Designing a minibinder against an HD domain-containing protein

Let's begin with the surface our binder covers. On this HD domain-containing protein, an acidic stretch of helix runs into a glycine-rich loop. Nearby lies a patch of hydrophobic side chains, bordered by aspartates and a lysine. The binder is a helical protein of 84 residues.

Here is the target: MINRLHMAMIELYKGDAKRIQHFCKVHSYAKLIAQMENVDDKCLFIIETAALTHDIGIHTCEEKYGECGGKLQEKEGPAIAAGLLDRLGFDSEVSERVQYLIGHHHTYNNIDGIDYQILVEADFLVNICDDNLTKDAALKAYNNIFKTESGKKICQEMFGL

And here is the starting design: MYKEYEKRREKAKKAFALLLKFADNKISEEEFKKEFRKILKGFDKLDLTTALSFFDDKAVYVPGDEDKYDIAKDLIKEFLEKFN

Predicted starting complex, target first:
């Protein structure tokens, strides 16, 4: 199921290697954190699904607006994810939670649930590197965003904190 | 299309690196404004729009420095007004 979703996302983003690499990295970190935190199988499935699909709105945003900020992604992504997940036969409860996570994945002040927290942490691990943050800026993100023991440890080791 | 957006995003990242120096107290407010204006002079309307959205997304990276972040956004908005 997850492998079929992963391939479907690669096909959807054909030609955009940087975006494909981004959701592959976020998925890898999200899965690792979730497993180290011992979340149940349903929660892990939601986390992996959301990690692969969290940026699904990017191309639509670029076409509609010429840009793709986090708020625009939160606006456009959920419906696109719903369509893909329905076509792939995902359970409606999983799809609804994943749509919620996509619609909030750039909103950090009311993180609702461990699945949401892990997604945010995994996305930050990738973006700290991709956005060329300083060590001081990485330390600020670490102190203000990371809450899971596993995400904190990964962040400390990756960025020498 | 993706190629052009990525070029604009890379310009935004360079401008954001200067904001991070300001937030880290590596440069003064006056030095930041001077250098930031130099960067923005090379931005067209779409570059400025992209930079503003990028800075909104990255506000979490400068917690406790919202006043410095607002200074940067105000400068971007000032340059955007030149296209209206």
């Amino acid at each position: 199921m997850i492998n079929r979703l992963h391939m479907a996302m690669i096909e959807l983003y054909k030609g955009d290697a940087k975006r494909i690499q981004h959701f592959c990295k976020v998925h890898s970190y999200a899965k690792l954190i979730a497993q180290m935190e011992n979340v149940d199988d349903k929660c892990l499935f939601i986390i992996e699904t959301a990690a692969l699909t969290h940026d699904i709105g990017i191309h639509t945003c670029e076409e509609k607006y010429g840009e793709c900020g986090g708020k625009l992604q939160e606006k456009e992504g959920p419906a696109i994810a719903a369509g893909l997940l329905d076509r792939l036969g995902f359970d409606s409860e999983v799809s609804e939670r994943v749509q919620y996570l996509i619609g909030h994945h750039h909103t950090y002040n009311n993180i609702d649930g461990i699945d949401y927290q892990i997604l945010v942490e995994a996305d930050f691990l990738v973006n700290i590197c991709d956005d060329n943050l300083t060590k001081d800026a990485a330390l600020k993100a670490y102190n203000n965003i990371f809450k899971t023991e596993s995400g904190k440890k990964i962040c400390q080791e990756m960025f020498g904190l | 299309m993706y190629k052009e957006y990525e070029k604009r995003r890379e310009k935004a990242k360079k401008a954001f690196a200067l904001l991070l120096k300001f937030a880290d107290n590596k440069i003064s407010e006056e030095e930041f404004k001077k250098e930031f204006r130099k960067i923005l002079k090379g931005f067209d309307k779409l570059d400025l729009t992209t930079a503003l959205s990028f800075f909104d997304d990255k506000a979490v990276y400068v917690p406790g420095d919202e006043d410095k972040y607002d200074i940067a956004k105000d400068l971007i908005k000032e340059f955007l007004e030149k296209f209206n």

The binder meets this surface mainly with its first and third helices. Every structure and binding outcome we discuss is a computed prediction, with no measurement behind it. At each step, a script mutates the working design, meaning the best one so far, and we compare the two.

Step 1. We start in helix 1 with Tyr2 to Arg, and the variant ranks about the same. The tyrosine lies against the target's His59 and hydrogen bonds to it. Arginine still touches His59, but trades that bond for a salt bridge to target Glu62, while binder Ser53 loses its hydrogen bond to target Glu67. Gains and losses may cancel, and Tyr2 stays.

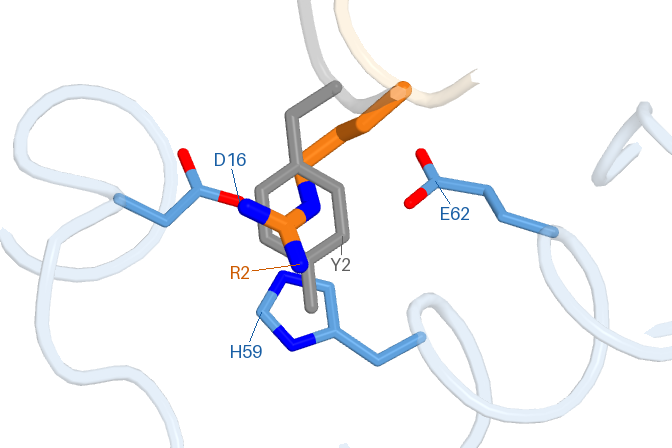
Tyr2 to Arg, with the old side chain in gray, the new one in orange, and target Asp16, His59 and Glu62 in blue. Each close-up shows one of several predicted models, with close polar atoms joined by dashes; some don't hold up in repeat predictions, and the text doesn't count them.

Step 2. Phe16 to Ile in helix 1, together with Tyr61 to Asn in helix 3, ranks lower. Both original rings rest on target Leu133, and Tyr61 also reaches the target's Phe124 and Ala141. The variant cannot be placed reliably, so we have no new contacts to read. Poorer coverage of the hydrophobic patch is plausible, through either mutation.

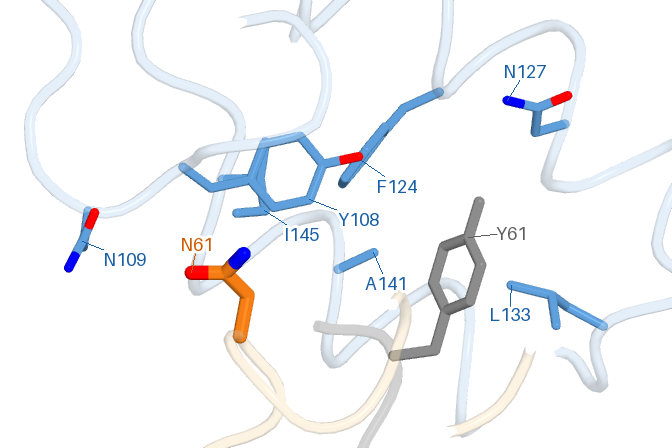
Tyr61 to Asn, laid onto the earlier design's pose, near target Phe124, Leu133 and Ala141.

Step 3. Now Glu6 to Arg comes with Tyr61 to Ser, and we expect a weaker binder. Glu6, in helix 1, only grazes target Lys18 and Arg19, whereas Tyr61 sits on the hydrophobic patch. Again the binding geometry is uncertain. Losing the tyrosine is the common thread with step 2, though neither step isolates it, and we keep neither pair.

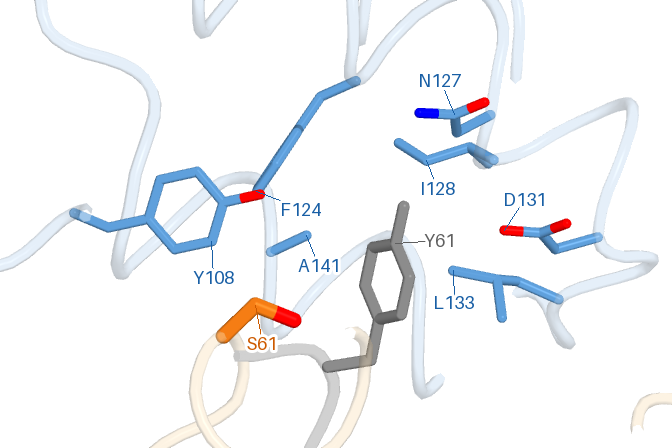
Tyr61 to Ser, overlaid on the earlier pose, with target Phe124, Ile128, Leu133 and Ala141.

Step 4. Glu6 to His, on its own, ranks higher. Where glutamate hardly engages, histidine hydrogen bonds to target Asp16 and settles against target Lys18 and Arg19. Farther along, binder Tyr61 picks up target Ala137. A polar, largely neutral ring probably suits this corner of mixed charges. His6 joins the working design.

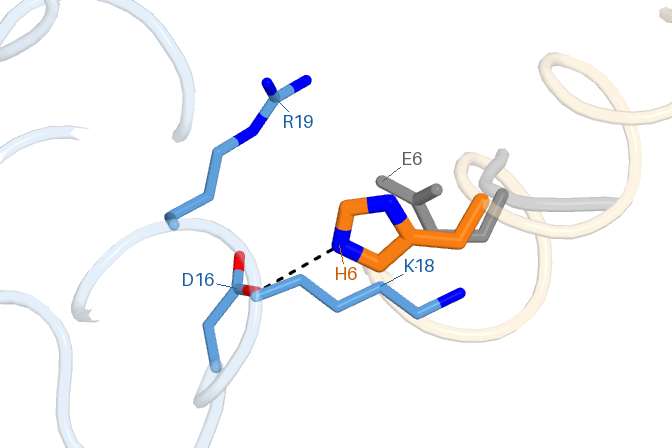
Glu6 to His beside target Asp16, Lys18 and Arg19.

Step 5. Two helix 1 mutations, Tyr5 to Leu and Arg9 to Tyr, leave the ranking essentially unchanged. Leucine preserves the packing against target Glu62 and Cys68. Position 9 gives up a salt bridge to target Asp131, but also escapes the like charge of target Arg19, and binder Arg8 gains a salt bridge to Glu62. It looks like an even trade, and we carry neither mutation forward.

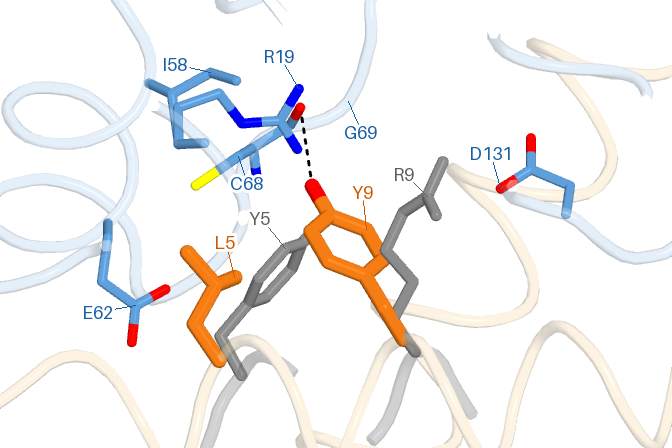
Tyr5 to Leu and Arg9 to Tyr, with target Arg19, Glu62, Cys68 and Asp131.

Step 6. With Lys34 to Arg and Lys58 to Met, the design ranks far lower. Lys34, in helix 2, has no lasting contact with the target, while Lys58, in helix 3, lies against target Asp131 and forms a salt bridge with it. No dependable arrangement emerges for the variant. Suspicion falls on the lost charge at 58, although this pair cannot establish that. Both lysines stay.

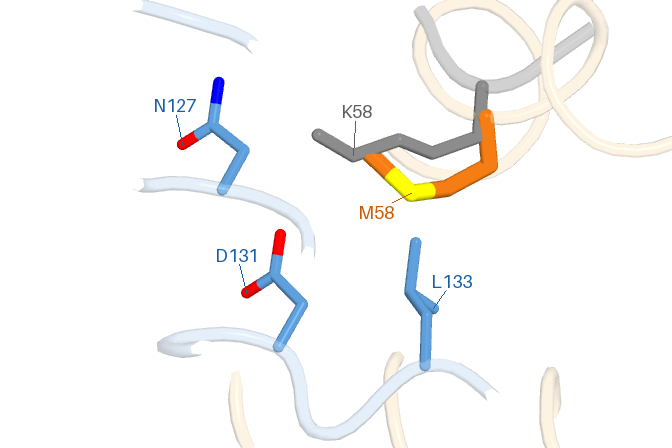
Lys58 to Met near target Asn127, Asp131 and Leu133.

Step 7. Phe54 to Lys is expected to give a much weaker binder. This helix 3 phenylalanine leans on target Asp131. You might think a lysine would welcome that acid, yet the prediction no longer settles on a clear placement. Perhaps the ring's broad face is needed, or another positive charge crowds the binder's Arg9 and Lys58. We keep Phe54.

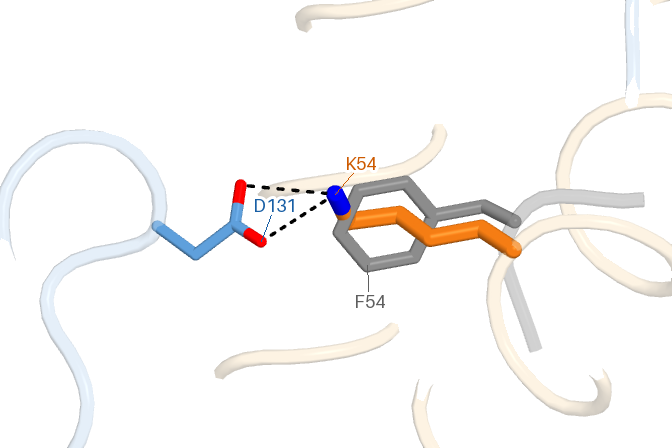
Phe54 to Lys next to target Asp131.

Step 8. At opposite ends of helix 1 we have Tyr2 to His and Asp24 to Glu, and the pair ranks higher. Tyr2 by now rests on target Asp16; histidine instead touches target His59 and hydrogen bonds to Glu62. The longer acid at 24 loses a salt bridge to target Lys140 and gains a hydrogen bond to target Thr134, still close to the like-charged Asp136. Either end could supply the benefit, and both mutations go forward.

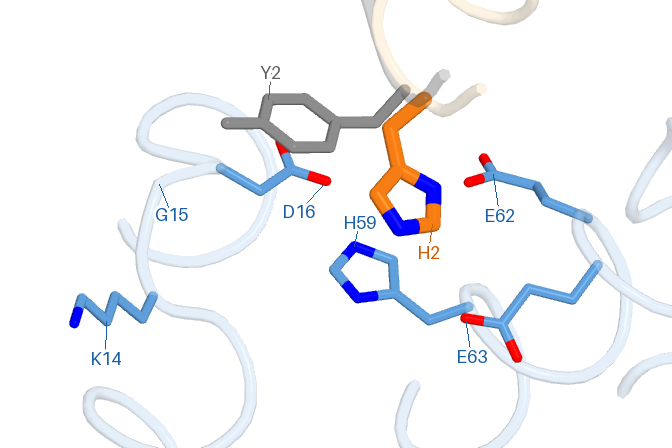
Tyr2 to His among target Asp16, His59, Glu62 and Glu63.

Step 9. Glu10 to Asp, with Glu24 to Asp, ranks far lower. In helix 1, Asp10 forms a salt bridge with target Lys18, which Glu10 only brushes. Asp24 loses hold of target Thr134 while remaining beside the negative Asp136. That repulsion may contribute, but earlier working designs also carry Asp24, and the contacts don't explain so large a drop. Both glutamates remain.

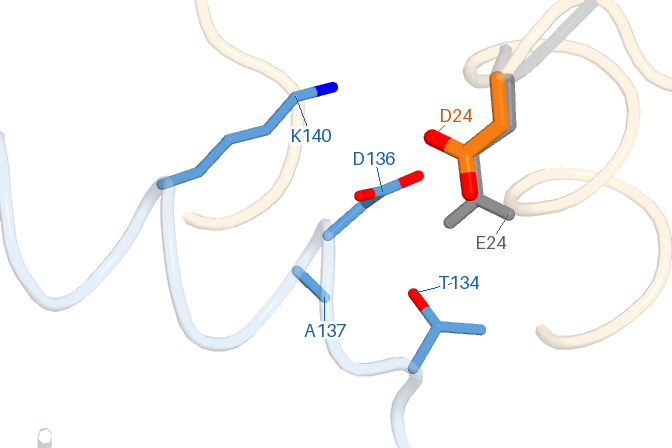
Glu24 to Asp, with target Thr134, Asp136, Ala137 and Lys140.

Step 10. In helix 3, Asp57 to Pro and Val60 to Ile yield a much weaker predicted binder. Asp57 lies on target Gly69 and hydrogen bonds to the backbone of Gly70; Val60 nestles against target Tyr108, Phe124 and Ile145. The variant's position is unresolved. Proline lacks aspartate's hydrogen-bonding side chain and tends to disrupt helices, while isoleucine might overfill its site. We drop both without knowing their shares.

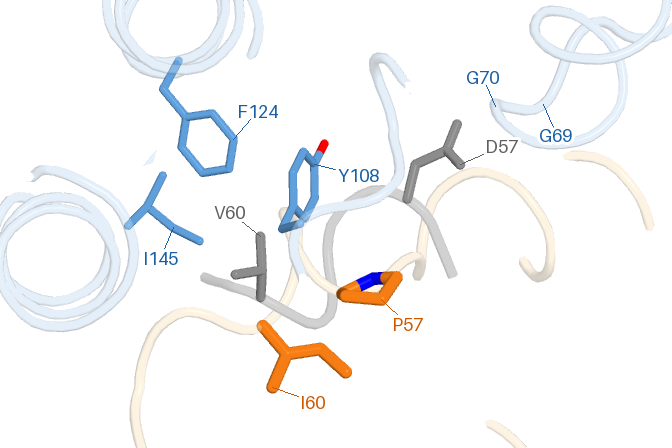
Asp57 to Pro and Val60 to Ile, superposed on the earlier pose, with target Gly69, Gly70, Tyr108, Phe124 and Ile145.

Step 11. Next come Thr49 to Ile and Phe83 to Arg, which together rank higher. Neither original residue holds a steady contact with the target. Ile49 now reaches from helix 3 to pack against target Glu67, while Arg83, in helix 4, remains out of contact. The added packing is the visible explanation, though an indirect effect of Arg83 is possible. The working design takes both.

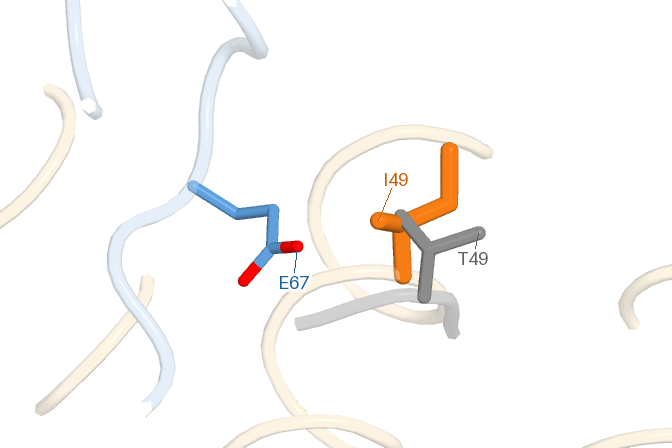
Thr49 to Ile beside target Glu67.

Step 12. Here is Lys58 to Met by itself, and it ranks far lower. The salt bridge and packing with target Asp131 give way to glancing contact with Asp131 and Leu133, and binder Leu20 slips off target Thr134. Methionine is roughly lysine's size but uncharged, so the charge is probably what matters. This supports our suspicion from step 6, and Lys58 stays.

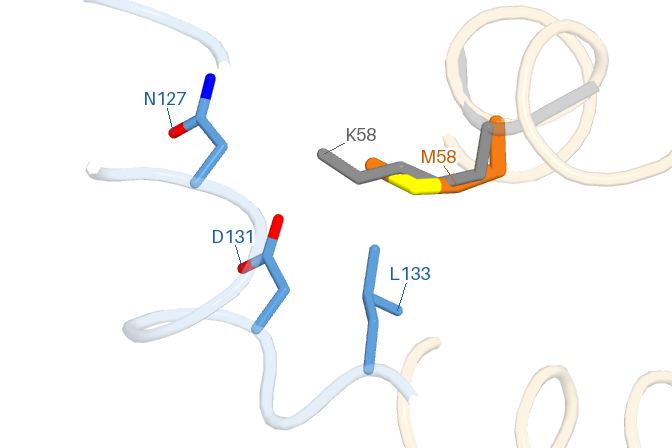
Lys58 to Met, with target Asn127, Asp131 and Leu133.

Step 13. Pro63 to Ser, in the loop after helix 3, is expected to make a stronger binder. Proline simply rests against target Lys140; with serine, the binder's backbone hydrogen bonds to that lysine. A more flexible loop may allow the backbone to turn toward it. Binder Val60 loses touch with target Tyr108, apparently an affordable cost, and we carry Ser63 forward.

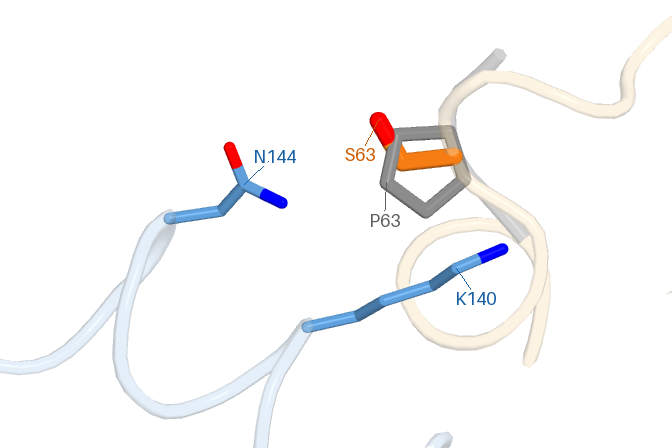
Pro63 to Ser near target Lys140 and Asn144.

Step 14. Leu46 to Gln and Thr50 to Ile, both in helix 3, rank higher. Neither position engages the target steadily beforehand. Gln46 now hydrogen bonds to the backbone of target Gly66, as binder Arg8 lets go of it, and Ile50 just skims that loop. Binder Tyr5 adds a hydrogen bond to the backbone of target Cys68, and binder Ser53 packs against target Glu67. A closer fit along the loop may explain the gain. Both mutations are kept.

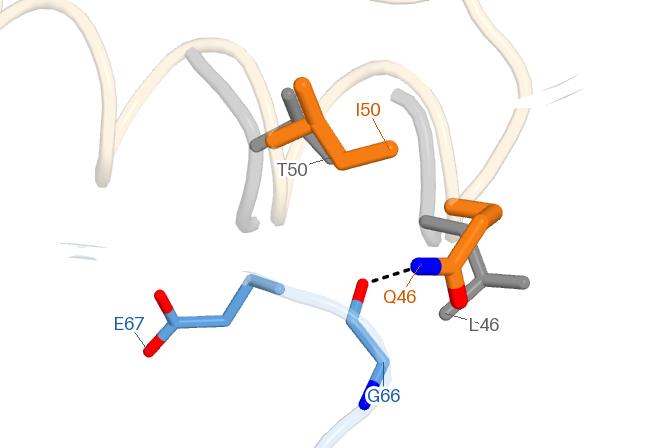
Leu46 to Gln and Thr50 to Ile alongside target Gly66 and Glu67.

Step 15. Ala23 to Val with Lys73 to Ile ranks about level with the working design. In helix 1, valine just reaches target Lys140, where alanine has no regular contact. Position 73, in helix 4, stays off the interface with either side chain. We adopt neither.

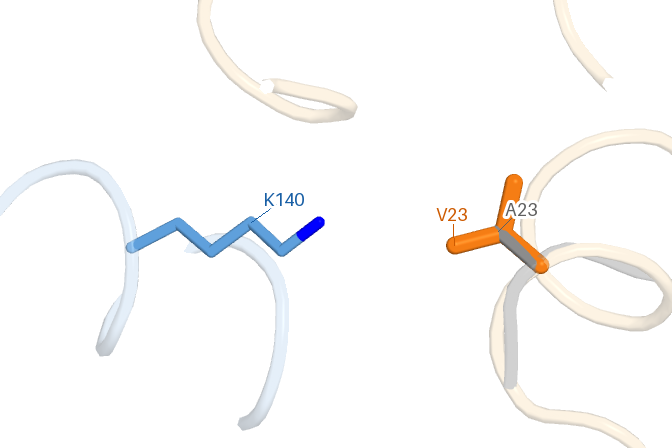
Ala23 to Val near target Lys140.

Step 16. Glu24 to Ala makes no appreciable difference to the ranking. The hydrogen bond and packing with target Thr134 disappear, but so does the charge beside target Asp136, which alanine scarcely touches. These effects may offset each other, which also cautions us against blaming step 9 on that hydrogen bond alone. Glu24 remains.

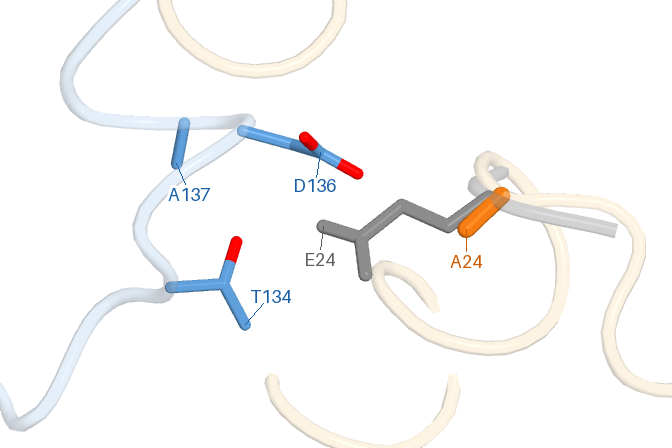
Glu24 to Ala, with target Thr134, Asp136 and Ala137.

Step 17. His6 to Glu restores the starting residue, and the design ranks lower. Glutamate gains a salt bridge to target Arg19, but replaces the hydrogen bond to target Asp16 with two neighboring negative charges. The contacts that binder Tyr5 and Ser53 gain in step 14 also vanish. Those costs seem to outweigh the salt bridge, so we keep His6.

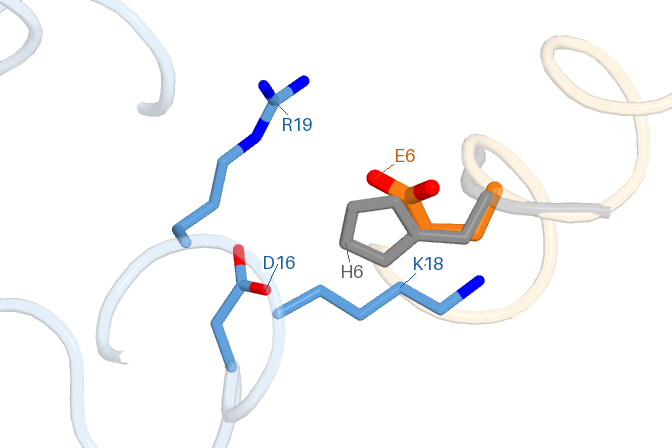
His6 to Glu among target Asp16, Lys18 and Arg19.

Step 18. Ala23 to Val, now alone, ranks much the same. As in step 15, a position with no steady contact acquires only a faint touch on target Lys140, apparently too little to matter. Ala23 stays.

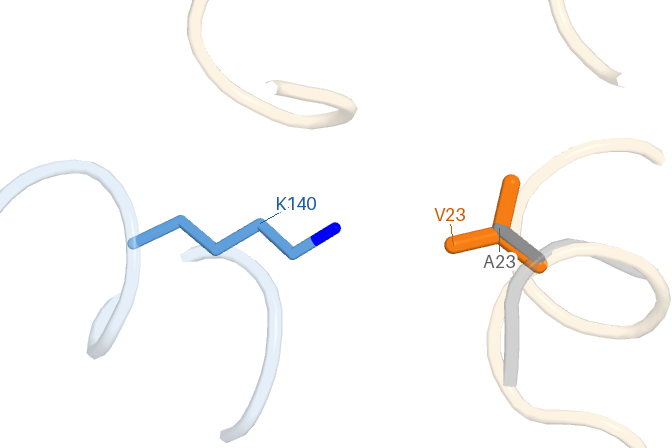
Ala23 to Val, shown with target Lys140.

So the best design is the one from step 14. It ranks far higher than the start, and its interface is predicted with confidence. It carries His2, His6, Glu24, Gln46, Ile49, Ile50, Ser63 and Arg83.

Its sequence is: MHKEYHKRREKAKKAFALLLKFAENKISEEEFKKEFRKILKGFDKQDLIIALSFFDDKAVYVSGDEDKYDIAKDLIKEFLEKRN

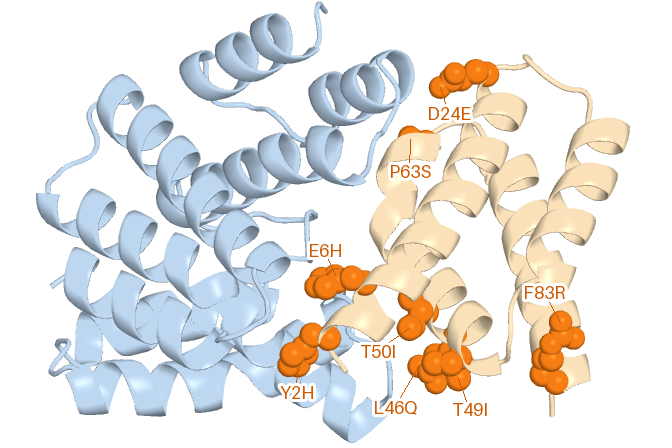
The whole final complex, with the target in pale blue, the binder in pale orange, and side chains that differ from the start as orange spheres.

What, then, does this target want? The clearest predicted preference is around its Asp131: a positive charge at binder position 58 and an aromatic ring at 54, with binder Arg9 and Lys13 also forming salt bridges there. Over the target's hydrophobic patch, including Phe124, Leu133 and Ile145, the predictions favor keeping binder Phe16, Val60 and especially the large ring of Tyr61, although that evidence comes from paired mutations.

Toward the edges, they favor histidine at binder position 6, facing target Asp16, and serine at 63, where the backbone meets target Lys140. Along the target's loop from Gly66 to Gly70, the favored designs combine hydrogen bonds from binder Gln46 and Asp57 with nonpolar packing from Ile49, though none of these is tested alone. Binder positions 2, 5, 9, 23 and 24 tolerate at least some change.

Finally, the predictions argue against removing the charge at 58, putting lysine at 54, or placing glutamate at 6. With less certainty about the individual cause, they also disfavor small polar residues at 61, proline at 57, and shortening the acids at 10 and 24 together. And judge any new salt bridge by its surroundings, because on this surface a design can gain one and still rank lower.